# Designing a helical minibinder against a phage coil protein

The target is a coil containing protein from unclassified Ackermannviridae, possibly just one domain of it: MTVYTDPFAKMVAAKASQLKLNEAEKAEATKRALADIRKENKREAALEMQTTLNSECDEVVLFLKSSPSVILKDRADTDFHIYLCCDKIGRRVRMFCRSTTLFDTEMMNVILKDVIGDDYKTENKGSGQFQISSVEWDYVPELINKLCAEAREWL

Our starting binder has 92 residues: SDDLTEEERRILALAREFYEKYSERFLAAGSDDEARRVVEAAVDEALAQGASLLETWRGIVRVIGALSGHFSSDTREFIIRTLYDVVKARRR

The predicted pose of the binder on its target:
Amino acid sequence: MTVYTDPFAKMVAAKASQLKLNEAEKAEATKRALADIRKENKREAALEMQTTLNSECDEVVLFLKSSPSVILKDRADTDFHIYLCCDKIGRRVRMFCRSTTLFDTEMMNVILKDVIGDDYKTENKGSGQFQISSVEWDYVPELINKLCAEAREWL
Amino acid sequence: SDDLTEEERRILALAREFYEKYSERFLAAGSDDEARRVVEAAVDEALAQGASLLETWRGIVRVIGALSGHFSSDTREFIIRTLYDVVKARRR
């Protein structure tokens, strides 16, 4: 029994396969372009926040892996760190507060609750790290200074 | 034993001693005021023995942790918050 393949059907299938490949290539190029735009926007936001922190933060401001970070002046031995993930859309910042050796989880929970109360959600991310969600851009330097001041009270 | 720093040994020794001294008082406290008085007594004794603020916190948190099966979540949270407030106040 010989399988008959309609020449027209083969041509249609080949064209459809080519169009599908073009759509996939276009979708991937679009995805990559959007990722590049997001990366550049995050970098610009991070640099803007870095400039603000350099003038308004009482502690040592670092720029690590394209992100602003803060450590306690003269007490880097404490391992107390604040890292920022800046999202310029909506002008909101996610903050990460970390201590790996100085403070245990219970103390970090109480410090965060004491400083921010119910104003922001916090989440234990593990490994001594807590996330503080959706901090207003203009409040970030003040919140950092408050967190660092409270941490210093235990030194 | 040999893997512990001197600080860790002090904290564990404090926790063992205070578990023996204070566990019954923590479990018998029937009100927030009674629990606070137990916390204050434990903190004041730890500081009088020369423990640092952080050593006091860590030692007493271990005692509370060992007793945690006897507390509701709300009671445990209250005691931990009270411990923080008392230790912080004694700093002054």
């Amino acid at each position: 029994m010989t399988v008959y393949t309609d020449p027209f059907a083969k041509m249609v299938a080949a064209k459809a396969s080519q169009l599908k490949l073009n759509e996939a290539e276009k979708a991937e190029a679009t995805k990559r372009a959007l990722a590049d735009i997001r990366k550049e926007n995050k970098r610009e936001a991070a640099l803007e926040m870095q400039t603000t922190l350099n003038s308004e933060c009482d502690e040592v401001v670092l720029f690590l892996k394209s992100s602003p970070s803060v450590i306690l002046k003269d007490r880097a031995d404490t391992d107390f760190h604040i890292y920022l993930c800046c999202d310029k859309i909506g002008r909101r910042v996610r903050m990460f507060c970390r201590s790996t050796t100085l403070f245990d989880t219970e103390m970090m929970n109480v410090i965060l609750k004491d400083v921010i109360g119910d104003d922001y959600k916090t989440e234990n991310k593990g490994s001594g790290q807590f996330q503080i969600s959706s901090v207003e851009w203009d409040y970030v330097p003040e919140l950092i200074n408050k967190l660092c001041a409270e941490a210093r009270e235990w030194l | 034993s040999d893997d512990l720093t001197e600080e860790e040994r002090r904290i564990l020794a404090l926790a063992r001693e205070f578990y023996e001294k204070y566990s019954e008082r923590f479990l018998a406290a029937g009100s927030d005021d009674e629990a606070r008085r137990v916390v204050e007594a434990a903190v004041d004794e730890a500081l009088a023995q020369g423990a640092s603020l952080l050593e006091t916190w860590r030692g007493i948190v271990r005692v509370i942790g060992a007793l945690s099966g006897h507390f509701s979540s709300d009671t445990r949270e209250f005691i931990i918050r009270t411990l923080y407030d008392v230790v912080k106040a004694r700093r002054r």

The site combines a target loop, T101 to D104, with two helices. Its hydrophobic side chains, including M107, V110, I111 and W154, lie among the acids E106, D114, E150 and E153. The binder meets them with its helices 3 and 4.

Every structure and binding effect here is computed, with nothing measured. Each round starts from the best design so far, which I call the baseline.

## The loop and the acidic rim

Round 1 makes the substitutions R58Y, R76H and R91I. The binder's R58 hydrogen-bonds to the target backbone at T101 and L102, while R76 and R91 form salt bridges with target E106 and E153. My prediction is that the trio greatly weakens binding. No reliable pose emerges, perhaps because so much positive charge is withdrawn from an acidic site.

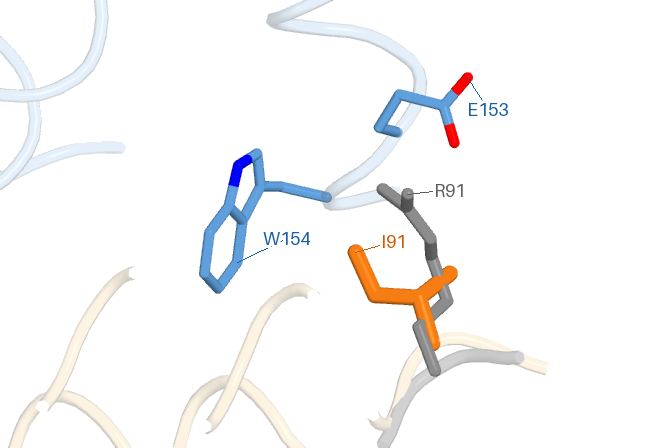
R91I near target E153 and W154, laid onto the earlier pose, with the old side chain gray, the new one orange and the target blue. In every panel, a dashed line is a polar contact in that particular model; only those that persist from model to model count as bonds in the text.

Round 2 combines R58G and R76L, changing the same partners of the loop and E106. When these are applied, predicted contact with the target falls sharply. The binder's placement becomes uncertain. Neither glycine nor leucine offers side-chain hydrogen bonds, and glycine may also loosen helix 3.

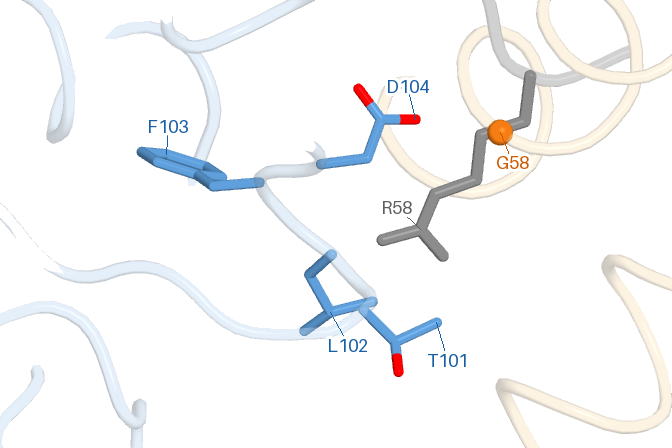
R58G beside target T101 to D104.

Round 3 brings R58N, I80R and R81E. Besides the loop contact, this involves I80, which grazes target E106 and V110, and R81, which lies against V110 and pairs with D114. The computed call is much weaker binding than the baseline, with no dependable pose. Asparagine may be too short for the loop, and glutamate could repel D114.

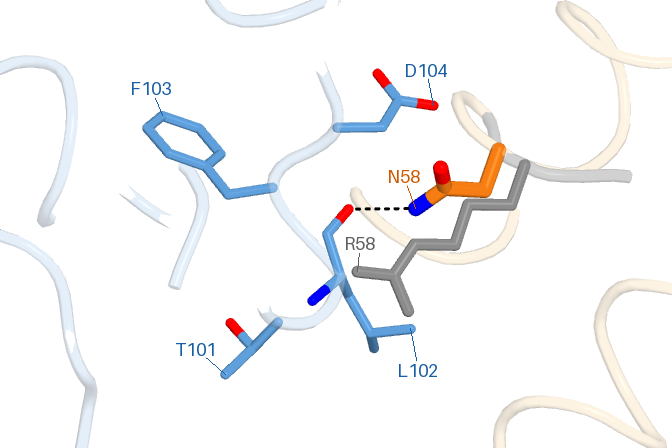
R58N next to target T101 to D104.

## The face of helix 3

Round 4 pairs W57F with V61P. The binder's W57 hydrogen-bonds to target D104 and rests on E106 and M107, and V61 also touches E106. According to the structural model, binding decreases greatly. The complex is left unresolved. Phenylalanine lacks tryptophan's ring NH and proline tends to break helices, so either could be responsible.

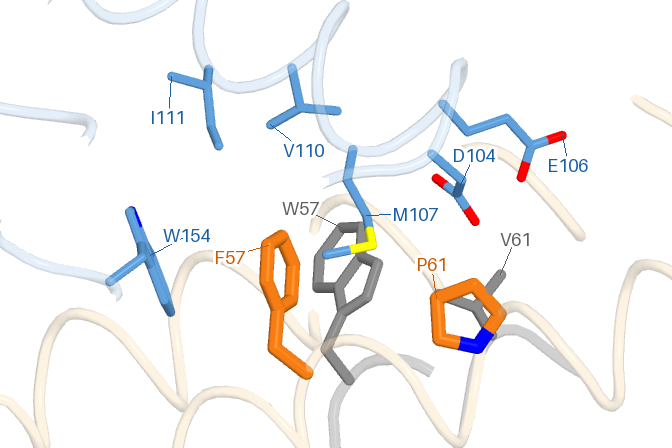
W57F and V61P facing target D104, E106, M107 and W154.

## Around W154 and its neighbors

Round 5 tries R58D, R81K and K88Y. The arginines hold the target's loop and D114, while K88 bridges to D114 and E150 and leans on W154. Here predicted binding drops steeply, and no convincing arrangement is found. Lysine preserves the charge at 81, but the other substitutions reverse one charge and remove another, plausibly a poor match for these acids.

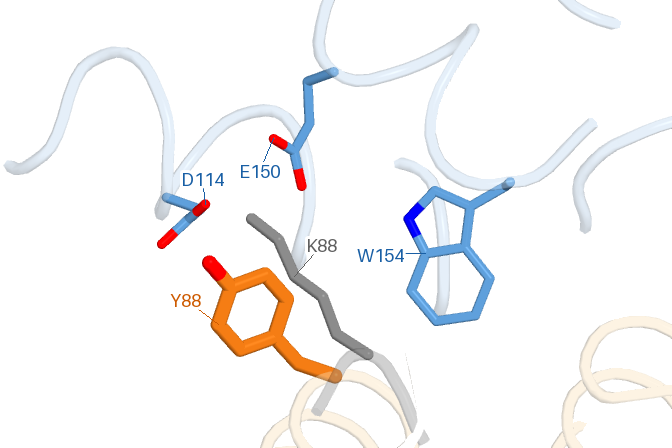
K88Y laid onto the earlier pose, with target D114, E150 and W154.

Round 6 combines L54K, R58G and K88Y. Alongside the loop-binding R58 and acid-binding K88, it changes L54, which nestles against target L102, F103 and W154. I expect much weaker binding. The model cannot settle on a pose. Burying a lysine among hydrophobic residues may add to the cost of the lost polar contacts.

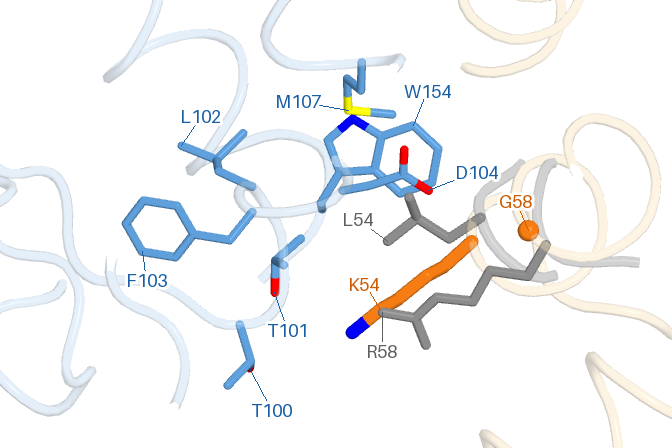
L54K and R58G near the target's T100 to D104 stretch, M107 and W154.

Round 7 makes Y84N, V87M and K88N. All three original residues touch target W154. Y84 also covers V110, I111 and D114 and hydrogen-bonds to E150, next to K88's salt bridges. With these applied, modelled contact weakens drastically. There is no trustworthy pose, and I suspect the small asparagines leave the hydrophobic patch uncovered.

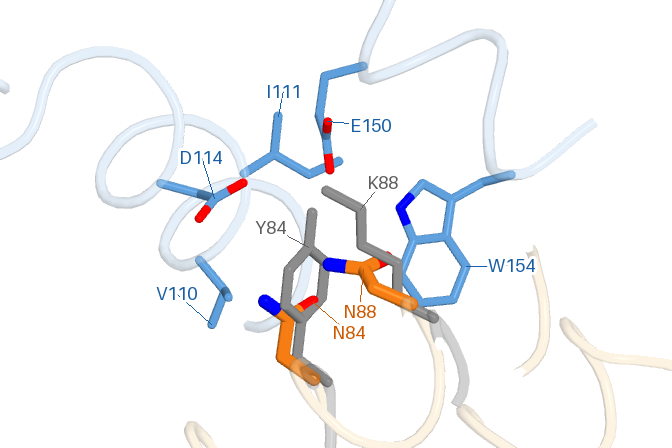
Y84N and K88N laid onto the earlier pose, with target V110, I111, D114, E150 and W154.

Round 8 takes R58T and R81A, replacing the arginines that reach the target's loop and D114. Relative to the baseline, the predicted verdict is far weaker binding. The binder finds no clear position, probably because short, neutral side chains cannot span those gaps.

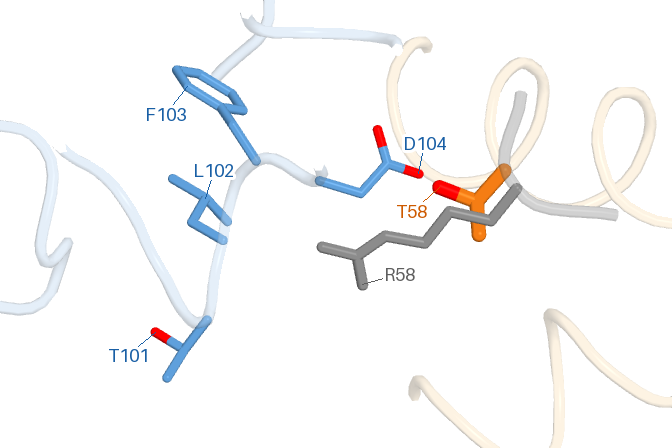
R58T opposite target T101 to D104.

Round 9 introduces L54V and Y84W, at the leucine beside target L102, F103 and W154 and the tyrosine over the hydrophobic patch. The structural model leaves binding about the same, so the baseline stays. V54 retains only W154. W84 adds M107 but gives up D114 and the hydrogen bond to E150, though it still rests against E150. The binder's K88 gains a salt bridge to E153, and R81 slips off V110. Gains and losses may cancel.

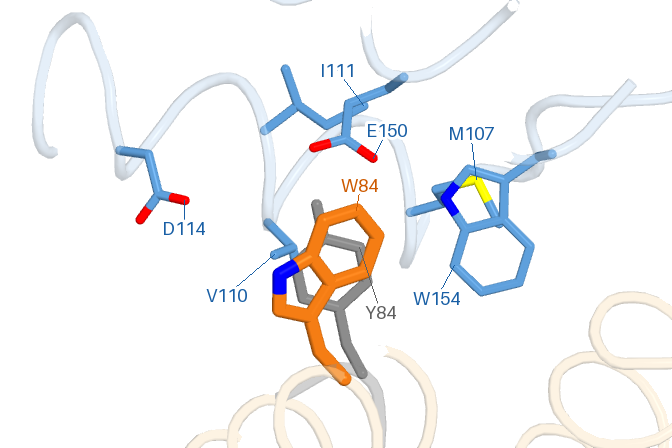
Y84W among target M107, V110, I111, D114, E150 and W154.

Round 10 puts Y84W, over that same patch, together with I80R, where isoleucine skims target E106 and V110. Here computed binding falls a long way, without a credible pose. Since W84 is tolerated in round 9, suspicion falls on R80, which may crowd the neighboring ring or bury its charge.

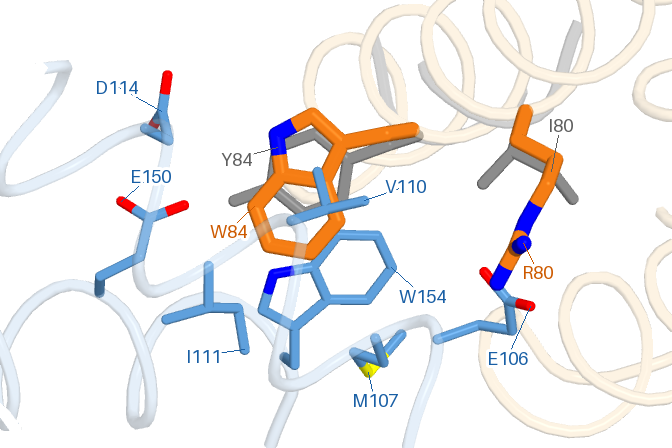
Y84W and I80R laid onto the earlier pose, with target E106, M107, V110, I111 and W154.

## The edges of the interface

Round 11 makes L47I, R76T and E77W. The binder's L47 has no lasting target contact, R76 pairs with target E106, and E77 pairs with K113. My prediction is essentially unchanged binding, and we keep the baseline. I47 and T76 make no steady contact, W77 lies on V110 and K113, and K88 picks up E153. The original salt bridges appear replaceable, at least with this compensation.

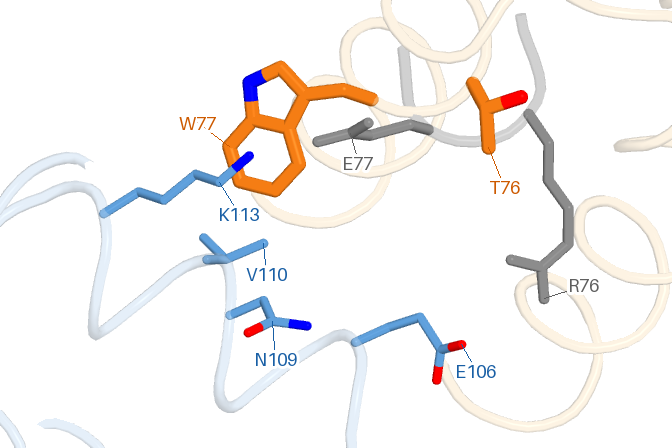
E77W and R76T near target E106, N109, V110 and K113.

Round 12 combines R58K and R91Q. R58 holds the target backbone at T101 and L102, while R91 meets E153 through packing, a backbone hydrogen bond and a salt bridge. When both are applied, predicted binding strengthens, and this becomes the baseline. K58 keeps the bond to T101, and Q91 keeps all but the salt bridge. K88 now pairs with E153, and I80 settles on E106. Lysine probably suits the loop by staying long and positive, though we cannot divide the credit.

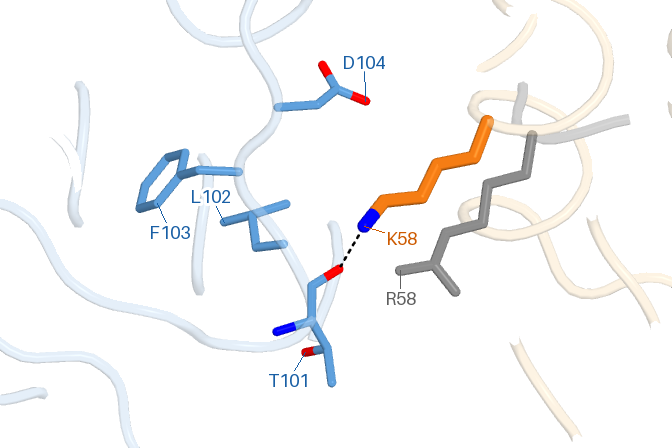
R58K alongside target T101 to D104.

## The hydrophobic patch and its borders

Round 13 tries E7V, L54I and Y84N. The binder's E7 brushes target T101, L54 touches L102 and W154, and Y84 contacts V110, E150 and W154. The computed call is a large loss against the baseline. No firm pose appears. As in round 7, removing the ring at 84 is a likely cause.

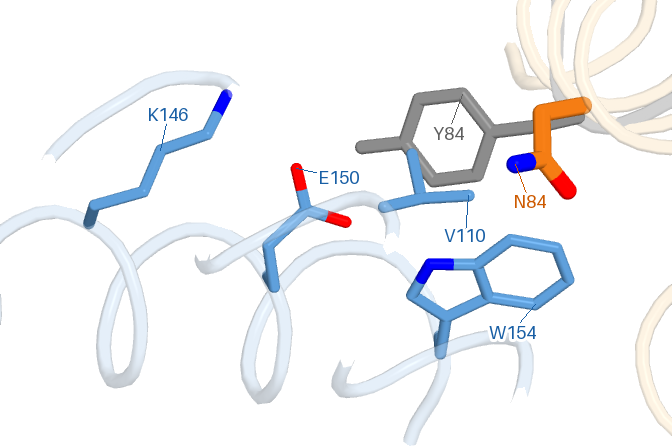
Y84N laid onto the earlier pose, with target V110, K146, E150 and W154.

Round 14 pairs L53M with D85Y. L53 now rests on target W154, and D85 has no consistent partner. According to the model, binding increases, and both substitutions carry forward. M53 reaches E153 as well as W154, while Y85 lies against D114 and hydrogen-bonds to it. Y84 regains I111, and Q91 stops packing against E153. Broader coverage and one less acid near D114 could both help.

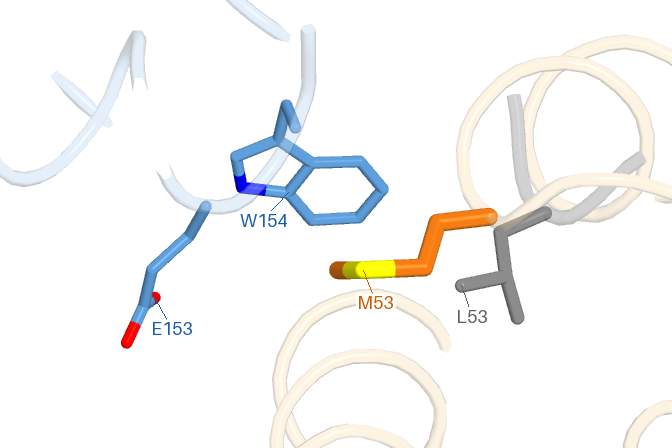
L53M beside target E153 and W154.

Round 15 brings E7Q, G65L and E77R. Neither E7 nor G65 steadily touches the target, while E77 pairs with its K113. Here predicted binding rises, giving a new baseline. L65 lands on target E106, but Q7 and R77 have no steady partners. The binder's R92 gains a salt bridge to E153, and R76 loses its own to E106. Leucine may add packing and stiffen helix 3, and removing acids may suit this site.

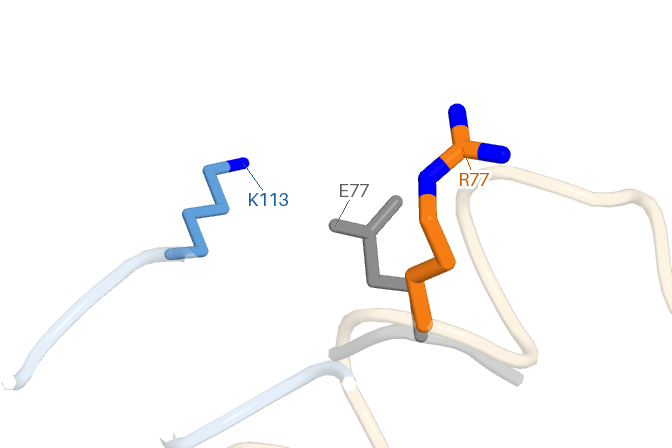
E77R near target K113.

Round 16 makes V61I and Y84L. V61 touches target E106, while Y84 covers M107, V110, I111 and W154 and hydrogen-bonds to E150. I expect binding to weaken greatly, so the baseline stands. The pose is no longer well defined. Leucine may be too small to replace the ring, although crowding by I61 remains possible.

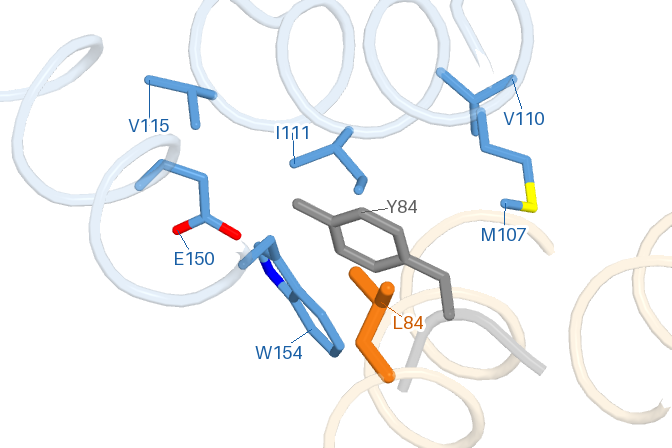
Y84L with target M107, V110, I111, V115, E150 and W154.

## What the target asks of a binder

The best design comes from round 15 and carries E7Q, L53M, R58K, G65L, E77R, D85Y and R91Q: SDDLTEQERRILALAREFYEKYSERFLAAGSDDEARRVVEAAVDEALAQGASMLETWKGIVRVILALSGHFSSDTRRFIIRTLYYVVKARQR

Its modelled interface is confident, and its predicted binding is far better than at the start.

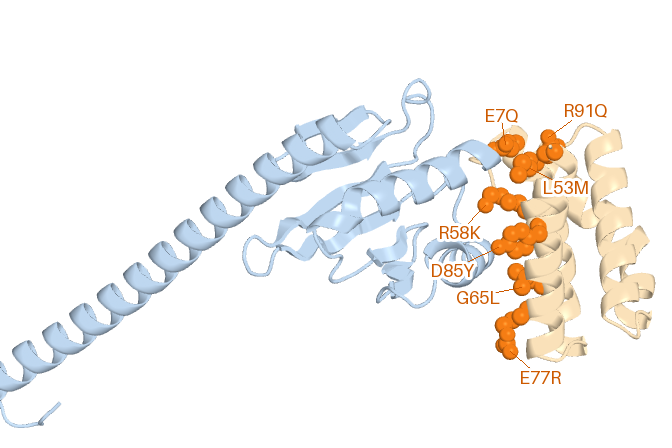
The final complex, with the target pale blue, the binder pale orange and side chains that differ from the start as orange spheres.

Because substitutions always come in groups, the lessons are inferences. The predictions favor a large aromatic at binder position 84, over the target's M107, V110, I111 and W154, with tyrosine also bonding to E150. Around it, they favor hydrophobic packing from M53, W57 and V87 on W154, from L54 on the loop, and from V61, L65 and I80 on E106.

At the rim, they favor a long, positive residue at 58, where lysine ends up reaching the target's T101 backbone and D104. The binder's W57 also bonds to D104, R81 and Y85 engage D114, K88 pairs with E150 and E153, and R92 joins it at E153. The salt bridges from 76, 77 and 91 look negotiable.

The predictions argue against neutral or acidic residues at 58, losing the positive charge at 81 or 88, and dropping the ring at 84. They also discourage proline within helix 3 and charges at the packing positions 54 and 80.